The surface this antibody Fv covers on hemerythrin is built from helices. It offers a cluster of positively charged side chains, a hydrophobic stretch of leucine, phenylalanine and isoleucine, and a scattering of acidic and polar groups.

Target sequence: MGFPIPDPYCWDTSFRTFYTIIDDEHKTLFNGIFLLTKKDDTDGLNELRRCTGKHFLNEENLMLASQYAGYDEHKAAHTEFIRRLDSWDGDLTYAKKWLVDHIKTIDFKYRGKI

Starting Fv: VH: QVQLVESGGGVVQPGRSLRLSCASSGFSLYRYFMHWVRQPPGKGLEWVAFIDFDGDNKYYSDSVKGRFTISRDNSKNTVYLQMNSLRAEDTALYYCARSEPSLLSGGGFDYWGQGTLVTVSS VL: EIVLTQSPSSLSASVQDRVTITCRASQVINSYLAWFQQKPGKAPKLLIYAASTLQSGVPSRFRGSGSGTDFTLTISSLQPEDFATYYCQQGYRPPWTFGGGTKVDIK

Predicted structure:
């Protein structure tokens, strides 16, 4: 499963969902992970966890409001990622890859449908 | 130690308003989703309201929607419930509770206060 | 709104009995279910989340199982401190509803 990982790790237009609020939240998640690559500390992790939880809640609510058929699969992916942040083991490679792959495979499925 | 302390409960007449407070200590409030859950005397638990980290997202049970407003002031480590147009069926012990993002989807409220009693009677 | 139906509404049991409580959801909620214990005059205490994950500090005699719509809380050997009311709660979607509760009394 191989989408290019940006270096430096940053959102670019290849990640655009065309939902402005979601795209802005994605930029925040890229920044949160990037900052952890500079300093992997408790404060940075807690901030990433906070931003991720808010983003997942917002995205899931859009899916529910539109009765999106892919909701269950999408929520399961969200739940697994946030679980990994809660039991964080320092695997920044996992986090960087997860966000890229999630946006380009799973989020892209809802374009035009939510 | 993590603590949640509710206050502001009391006896009020129907149609009146009351504001509950939930003071938190021992953790950074802004990191948590916060909820109000109520329990009428001798009855079961009823989820009432939710607020996210900064208050952008709020959810309410159908029984209180339009009458109750949840809010938070993270600089004061406090969550509020403004209860307007109170009815007899709003009589309950009101708890505040927190949830982590991973616990919310798993159904987890890991810390609760001891509750504040609201009695609505004529 | 997702309705959670617990059964039985109450039961009587003896110390060391195996106790089983069920929770049925009105729609599929996958594994997004928690169990709480509440003793008279006390706030609820989280026992199990994500259907089967034991909360830290909770005795291993508590076990959660199930997925989809049918969930079970099992206490393998009831202890005196386990006489309480038990609630299920779903985390699948807001509003995050509770079941009606199951009271476990001493026989």
């Amino acid at each position: 499963m191989g989408f290019p990982i940006p270096d430096p790790y940053c959102w670019d237009t290849s990640f655009r969902t065309f939902y402005t609020i979601i795209d802005d939240e994605h930029k925040t998640l890229f920044n949160g992970i990037f900052l952890l690559t500079k300093k992997d500390d408790t404060d940075g992790l807690n901030e990433l966890r906070r931003c991720t939880g808010k983003h997942f809640l917002n995205e899931e609510n859009l899916m529910l409001a539109s009765q999106y058929a892919g909701y269950d699969e999408h929520k399961a992916a969200h739940t697994e990622f946030i679980r990994r942040l809660d039991s964080w083991d320092g695997d920044l490679t996992y986090a960087k890859k997860w966000l890229v792959d999630h946006i380009k495979t799973i989020d892209f499925k809802y374009r035009g449908k939510i | 130690q993590v603590q949640l302390v509710e206050s502001g409960g009391g006896v009020v007449q129907p149609g009146r308003s009351l504001r509950l407070s939930c003071a938190s200590s021992g953790f950074s409030l802004y990191r948590y989703f916060m909820h109000w859950v109520r329990q009428p005397p001798g009855k079961g638990l009823e989820w009432v309201a939710f607020i996210d980290f900064d208050g952008d997202n709020k959810y309410y049970s159908d029984s209180v929607k339009g009458r109750f407003t949840i809010s938070r002031d993270n600089s004061k480590n406090t969550v509020y419930l403004q209860m307007n147009s109170l009815r007899a069926e709003d009589t309950a012990l009101y708890y505040c509770a927190r949830s982590e993002p991973s616990l919310l989807s798993g159904g987890g409220f890991d810390y609760w206060g001891q509750g504040t009693l609201v009695t609505v009677s004529s | 709104e997702i309705v959670l139906t617990q059964s039985p509404s109450s039961l009587s049991a003896s110390v060391q009995d195996r106790v089983t409580i069920t929770c049925r959801a009105s729609q599929v909620i996958n594994s997004y279910l928690a169990w709480f214990q509440q003793k008279p005059g006390k706030a609820p205490k989280l026992l199990i989340y994500a259907a089967s994950t034991l909360q830290s500090g909770v005795p291993s005699r508590f076990r959660g199982s199930g997925s989809g719509t049918d969930f079970t809380l099992t206490i393998s050997s009831l202890q005196p401190e386990d006489f309480a009311t038990y609630y299920c709660q779903q985390g699948y979607r807001p509003p995050w509803t509770f079941g009606g509760g199951t009271k476990v009394d001493i026989k």

Numbering runs sequentially along each chain, not by an antibody scheme. Binder residues carry VH or VL, and residues without a prefix belong to the target. At the outset, the aspartates of CDR-H2 pair with Lys54, CDR-H3 lies against Ile82, and the VL loops reach Leu64, Tyr71, Asp72, Lys75 and Thr79.

Each step alters the parent, meaning the best design so far. Every structure and every shift in binding here comes from computation, not experiment.

## Step 1: VL N30K

Tighter or looser binding after VL N30K?

Prediction: Looser. VL Asn30, in CDR-L1, only grazes Asp72. A lysine might seem a natural partner for that carboxylate, but a nearby opposite charge does not guarantee a salt bridge. The variant cannot be placed reliably on the target, so the cause stays open, and the asparagine remains.

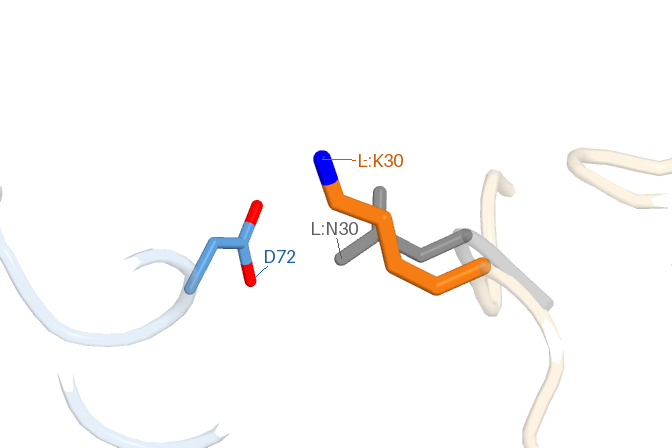
VL N30K beside Asp72, with the old side chain in gray, the new one in orange and the target in blue. Here and below, any dashes link polar atoms that lie close in one sampled model; some don't hold up in repeat predictions, and the text doesn't count them.

## Step 2: VL Y32F

Claim: the VL Y32F variant is a better binder than the parent. Agree or disagree?

Prediction: Disagree; it binds worse. VL Tyr32, also in CDR-L1, rests against Lys75 and Thr79. Phenylalanine keeps the ring and drops the hydroxyl, so a polar group on this aromatic side chain may matter, though the new contacts are uncertain. The swap is dropped.

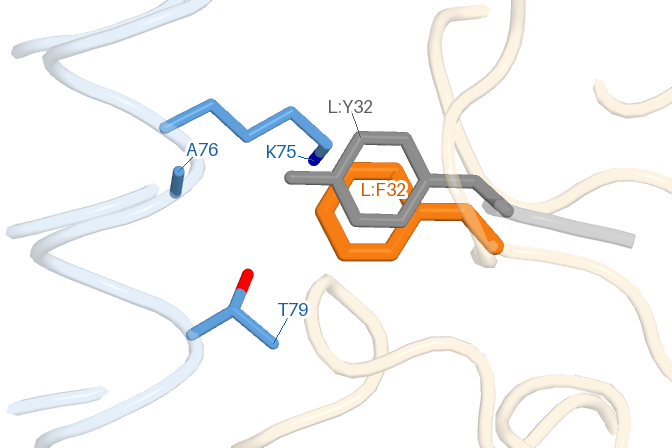
VL Y32F with the target's Lys75, Ala76 and Thr79.

## Step 3: VH F50S

Does the VH F50S variant bind the target more tightly than the parent does?

Prediction: No, less tightly. VH Phe50, in CDR-H2, lies against Leu57. No dependable structure emerges for the variant, but a small, polar serine probably leaves that leucine with less hydrophobic cover. The parent stands.

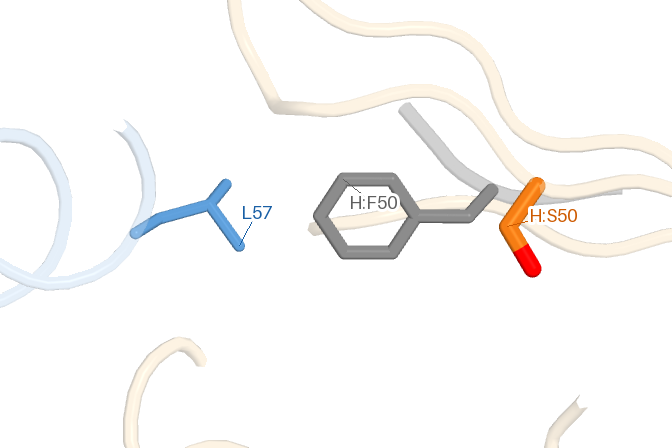
VH F50S next to the target's Leu57.

## Step 4: VL Y92F

Tighter or looser binding after VL Y92F?

Prediction: Much looser. VL Tyr92, in CDR-L3, leans on Tyr71 and Asp72, with a backbone hydrogen bond to the first and a side-chain hydrogen bond to the second. Phenylalanine has no hydroxyl to offer Asp72, a plausible cause, although the variant's position is unresolved. Tyrosine stays.

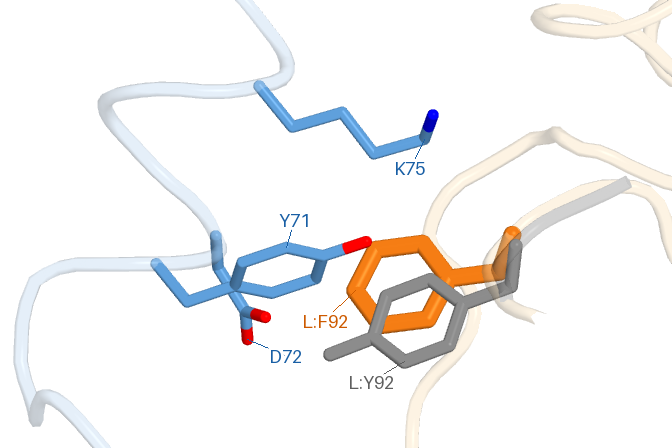
VL Y92F among the target's Tyr71, Asp72 and Lys75.

## Step 5: VH S102E

Claim: VH S102E makes a better binder than the parent. Agree or disagree?

Prediction: Disagree; it binds far worse. VH Ser102, in CDR-H3, touches Ile82 and hydrogen-bonds to Asp86, which already has VH Glu100 close by. Glutamate would replace a small hydrogen-bond donor with yet another negative charge. Repulsion is a reasonable inference, with no trustworthy structure to confirm it. The swap is discarded.

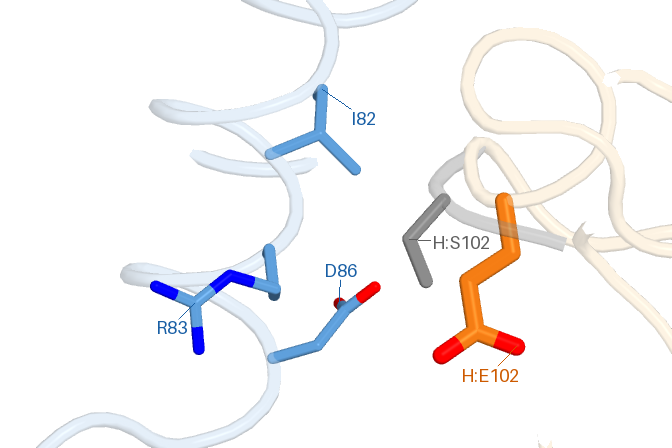
VH S102E near the target's Ile82, Arg83 and Asp86.

## Step 6: VL R93Y

Does the VL R93Y variant hold the target more tightly than the parent does?

Prediction: No, far less tightly. VL Arg93, in CDR-L3, sits against Leu64, a reminder that arginine offers a packing surface as well as a charge. A rigid ring may fit poorly where that flexible chain lies, but how the variant sits is unclear. Arginine is kept.

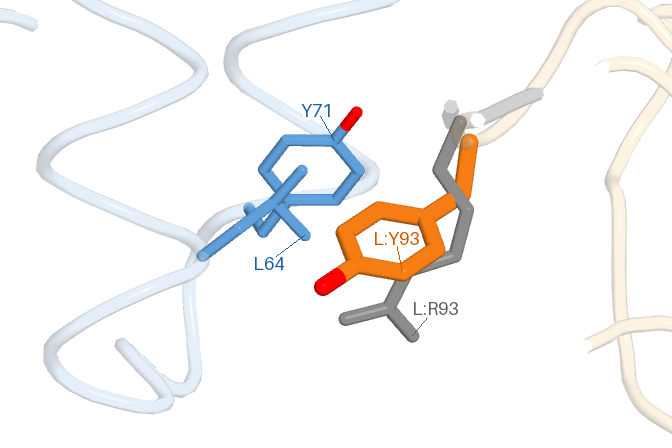
VL R93Y with the target's Leu64 and Tyr71.

## Step 7: VL Y92T

Tighter or looser binding after VL Y92T?

Prediction: Much looser. Threonine has a hydroxyl, but on a short, branched side chain. It probably cannot reproduce either the reach of VL Tyr92 to Asp72 or its broad contact with Tyr71, though the modelled complex is too uncertain to show this. The parent is unchanged.

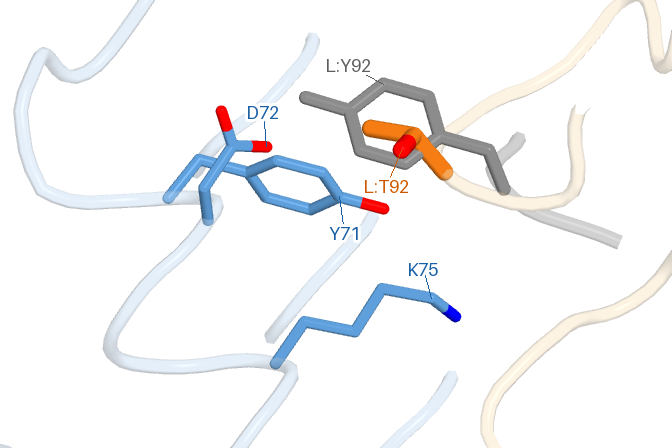
VL Y92T facing the target's Tyr71, Asp72 and Lys75.

## Step 8: VH Y59F

Claim: the VH Y59F variant is a better binder than the parent. Agree or disagree?

Prediction: Agree, it binds better. VH Tyr59, in CDR-H2, both touches Asn61 and hydrogen-bonds to it. Phenylalanine keeps the packing and gives up the bond. The contacts alone do not explain the gain; perhaps that bond never repays the cost of taking the hydroxyl out of water. This variant becomes the parent.

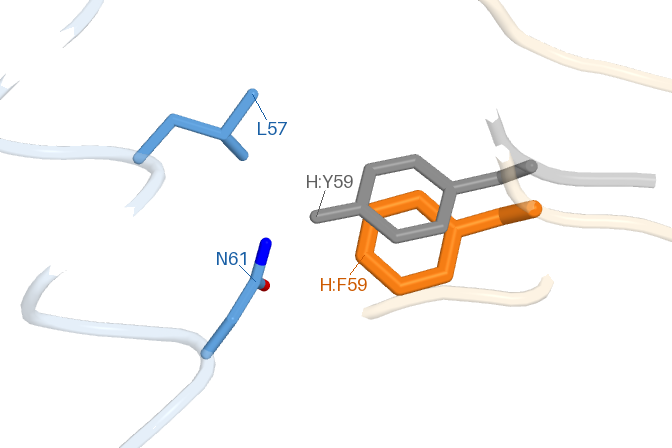
VH Y59F beside the target's Leu57 and Asn61.

## Step 9: VH P101Y

Does the VH P101Y variant bind more tightly than the parent does?

Prediction: Yes, more tightly. In the parent, VH Pro101 of CDR-H3 merely brushes Gly53 and Ile82. Tyrosine settles against both, reaches Phe56, Leu57, Glu60 and His78, and hydrogen-bonds to Glu60, while a backbone hydrogen bond forms with Arg49. The ring seems to fill underused space between helices, with an acidic partner for its hydroxyl.

Nearby, VH Glu100 leaves the like charge of Asp86 and touches Arg49, and VH Ser102 loses its bond to Asp86. The swap is carried forward.

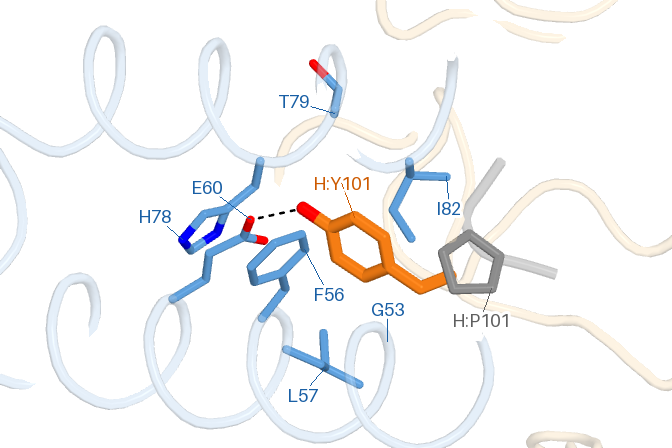
VH P101Y with the target's Gly53, Phe56, Leu57, Glu60, His78 and Ile82.

## Step 10: VH F33S

Tighter or looser binding after VH F33S?

Prediction: Much looser. VH Phe33, in CDR-H1, presses on Leu57. The variant has no convincing bound arrangement, but as in step 3, serine probably strips hydrophobic cover from that leucine. Phenylalanine stays.

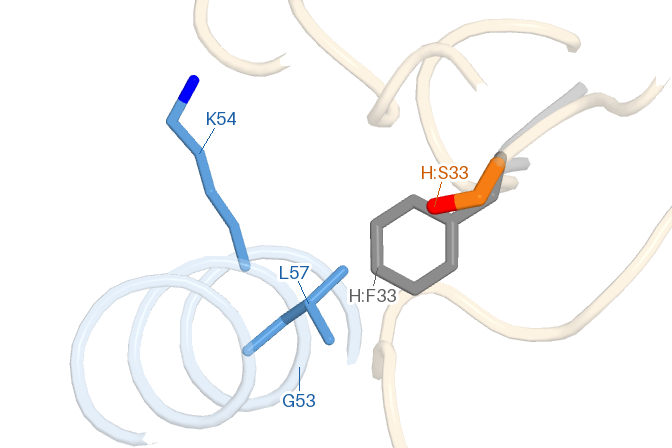
VH F33S laid onto the parent's pose, with the target's Gly53, Lys54 and Leu57.

## Step 11: VH F53L/F59V

Claim: the VH F53L/F59V variant outdoes the parent as a binder. Agree or disagree?

Prediction: Agree, it binds better. In CDR-H2, VH Leu53 lies along Arg50 and Lys54 as the phenylalanine does in the parent, while VH Val59 gives up Asn61 and makes no lasting target contact.

Elsewhere, VH Ser102 regains its contact with Ile82 and its bond to Asp86, and VL Trp96 meets Leu57. Arg49 loses its packing with VH Glu100 and its backbone bond with VH Tyr101, and VL Tyr32 stops packing against Thr79. The gain may come from this resettling, and neither swap can be credited alone. Both enter the parent.

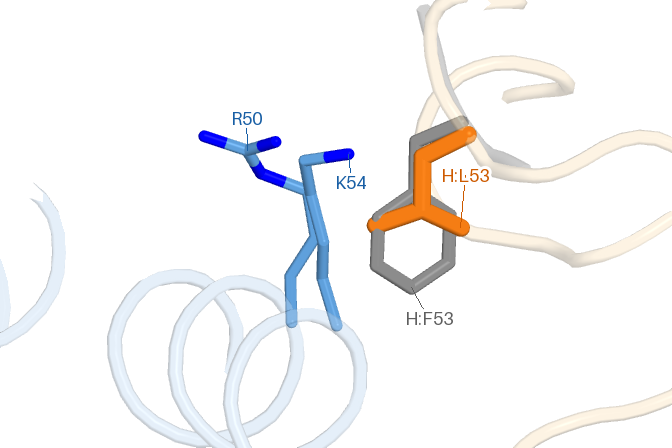
VH F53L against the target's Arg50 and Lys54.

## Step 12: VH R31Y

Does the VH R31Y variant bind the target more tightly than the parent does?

Prediction: Yes, more tightly. In the parent, VH Arg31 of CDR-H1 lies against Arg50, one positive side chain on another. Tyrosine touches both Arg50 and Asn46, and a neutral ring plausibly suits this basic patch better.

VH Tyr30 also gains packing and a hydrogen bond with Glu47, and VH Asp54 forms a salt bridge with Arg50. In exchange, VH Ser102 slips off Ile82, VL Trp96 leaves Leu57, and VL Tyr32 loses a hydrogen bond to Thr79. The swap is kept.

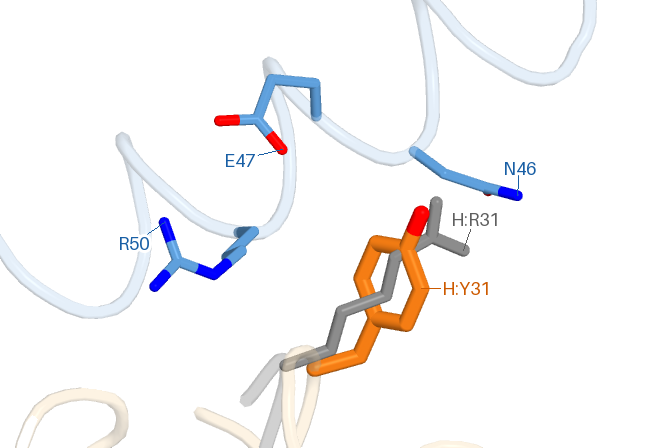
VH R31Y near the target's Asn46, Glu47 and Arg50.

## Step 13: VH F50I

Tighter or looser binding after VH F50I?

Prediction: Neither, really. Isoleucine only skims Leu57, which VH Phe50 packs against, and VH Asn57 loses its hydrogen bond to Asn58. However, VL Trp96 returns to Leu57, VH Phe33 reaches Gly53, and VL Tyr32 bonds to Thr79. Set beside the serine of step 3, this suggests that hydrophobic bulk matters more here than the ring itself. The parent keeps phenylalanine.

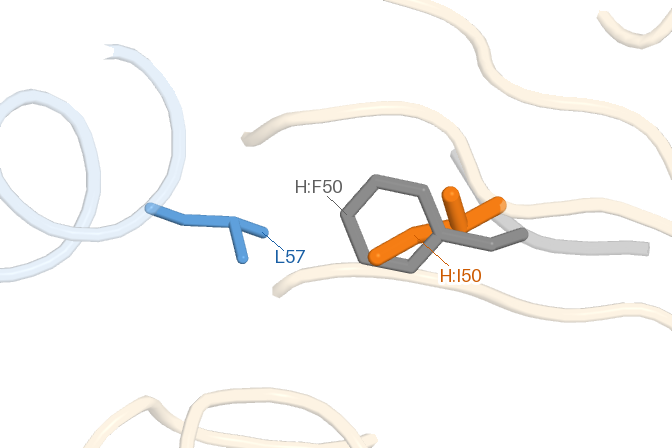
VH F50I next to the target's Leu57.

## Step 14: VH Y101D

Claim: the VH Y101D variant is a better binder than the parent. Agree or disagree?

Prediction: Disagree; it binds far worse. Aspartate forms a salt bridge with Arg49, but VH Glu100 loses its own bridge to that residue. All the packing of VH Tyr101 disappears, along with its bond to Glu60. A traded charge pair and a new bond from VL Tyr32 to Thr79 apparently cannot make up for the missing ring. Tyrosine remains.

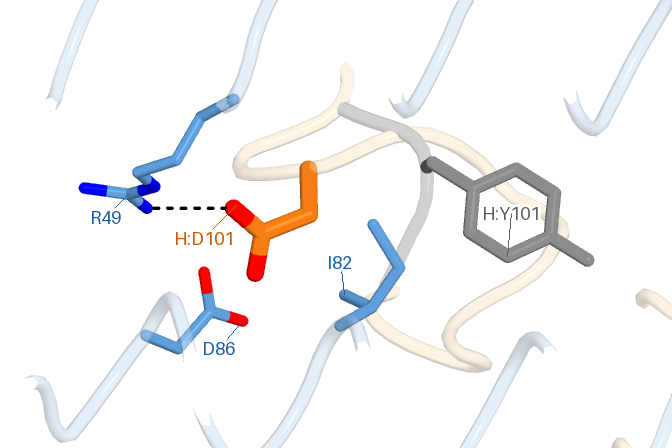
VH Y101D with the parent laid onto the new pose, showing the target's Arg49, Ile82 and Asp86.

## Step 15: VL Y92I

Does the VL Y92I variant bind more tightly than the parent does?

Prediction: No, less tightly. Isoleucine preserves the backbone bond to Tyr71, but packs against Lys75 instead of Tyr71 and Asp72, and cannot hydrogen-bond to the aspartate. VL Arg93 picks up a salt bridge with Asp72 and VL Tyr32 bonds to Thr79, seemingly too little compensation. The swap is set aside.

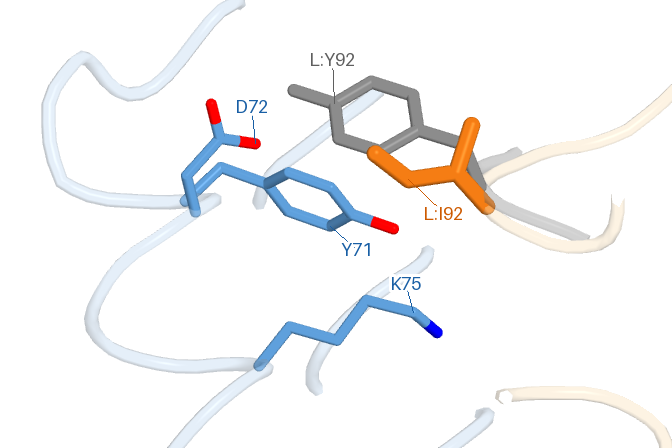
VL Y92I with the target's Tyr71, Asp72 and Lys75.

## Step 16: VL Y32G/Y92K

Tighter or looser binding after VL Y32G/Y92K?

Prediction: Looser. VL Gly32 has no side chain to lay against Lys75. VL Lys92 still touches Tyr71, but loses the backbone bond there and all contact with Asp72. VH Tyr101 gains a hydrogen bond to Lys75 and parts from His78. Removing both rings probably thins the VL side of the interface, though the cost cannot be divided between them. Neither swap is kept.

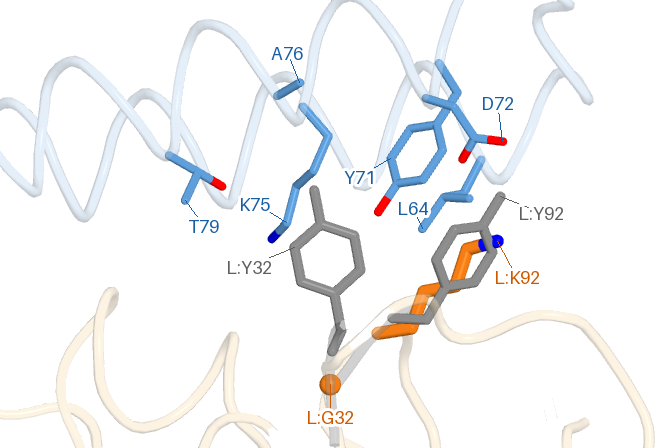
VL Y32G/Y92K across the target's Leu64, Tyr71, Asp72, Lys75, Ala76 and Thr79.

## Step 17: VL Y32W

Claim: VL Y32W makes a better binder than the parent. Agree or disagree?

Prediction: Disagree; it's about equal. Tryptophan keeps the contact with Lys75 and adds Thr79, while VL Tyr92 gains a backbone bond to Lys75 and VL Trp96 meets Leu57. Why these additions bring no clear gain is not evident. Like tyrosine, and unlike phenylalanine, tryptophan carries a hydrogen-bond donor, which may be why it is tolerated. The parent stands.

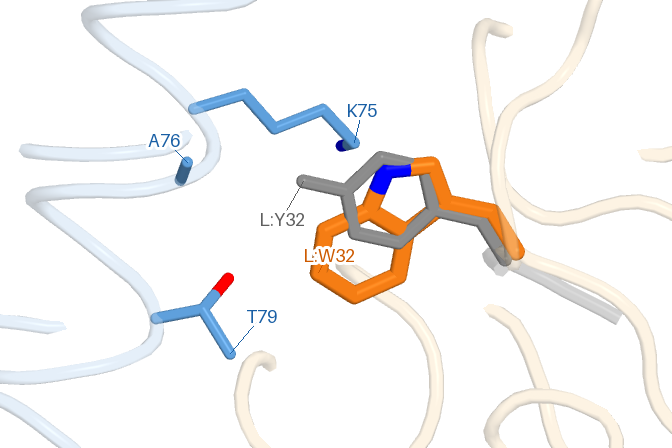
VL Y32W beside the target's Lys75, Ala76 and Thr79.

## What does this target want from a binder?

The best design is the one from step 12. It carries VH R31Y/F53L/Y59V/P101Y with VL unchanged, and is predicted to bind far better than the start, through a confidently modelled interface.

Final Fv: VH: QVQLVESGGGVVQPGRSLRLSCASSGFSLYYYFMHWVRQPPGKGLEWVAFIDLDGDNKVYSDSVKGRFTISRDNSKNTVYLQMNSLRAEDTALYYCARSEYSLLSGGGFDYWGQGTLVTVSS VL: EIVLTQSPSSLSASVQDRVTITCRASQVINSYLAWFQQKPGKAPKLLIYAASTLQSGVPSRFRGSGSGTDFTLTISSLQPEDFATYYCQQGYRPPWTFGGGTKVDIK

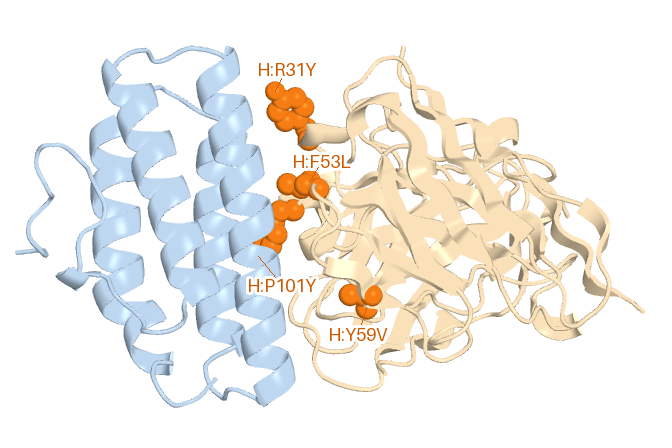
The whole final complex, with hemerythrin in pale blue, the Fv in pale orange and the side chains that differ from the start as orange spheres.

At the hydrophobic stretch, the predictions favor a large ring with a polar tip: VH Tyr101 spans Phe56, Leu57, His78 and Ile82 and bonds to Glu60. They also favor hydrophobic cover for Leu57, from VH Phe33 and either phenylalanine or isoleucine at VH 50.

At the basic patch, the favored design lays VH Tyr30, VH Tyr31 and VH Leu53 against Arg50, while VH Asp52, VH Asp54 and VH Asp56 pair with Lys54, although those aspartates are never varied. Around the rim, the predictions favor a small donor, VH Ser102, facing Asp86, tyrosine at VL 92 for Tyr71 and Asp72, and tyrosine or tryptophan at VL 32 for Lys75. VH 59 appears to need no hydrogen bond.

They disfavor serine in place of the rings around Leu57, acidic side chains at VH 101 or 102, lysine at VL 30, tyrosine in place of VL Arg93, and every replacement tried for VL Tyr92.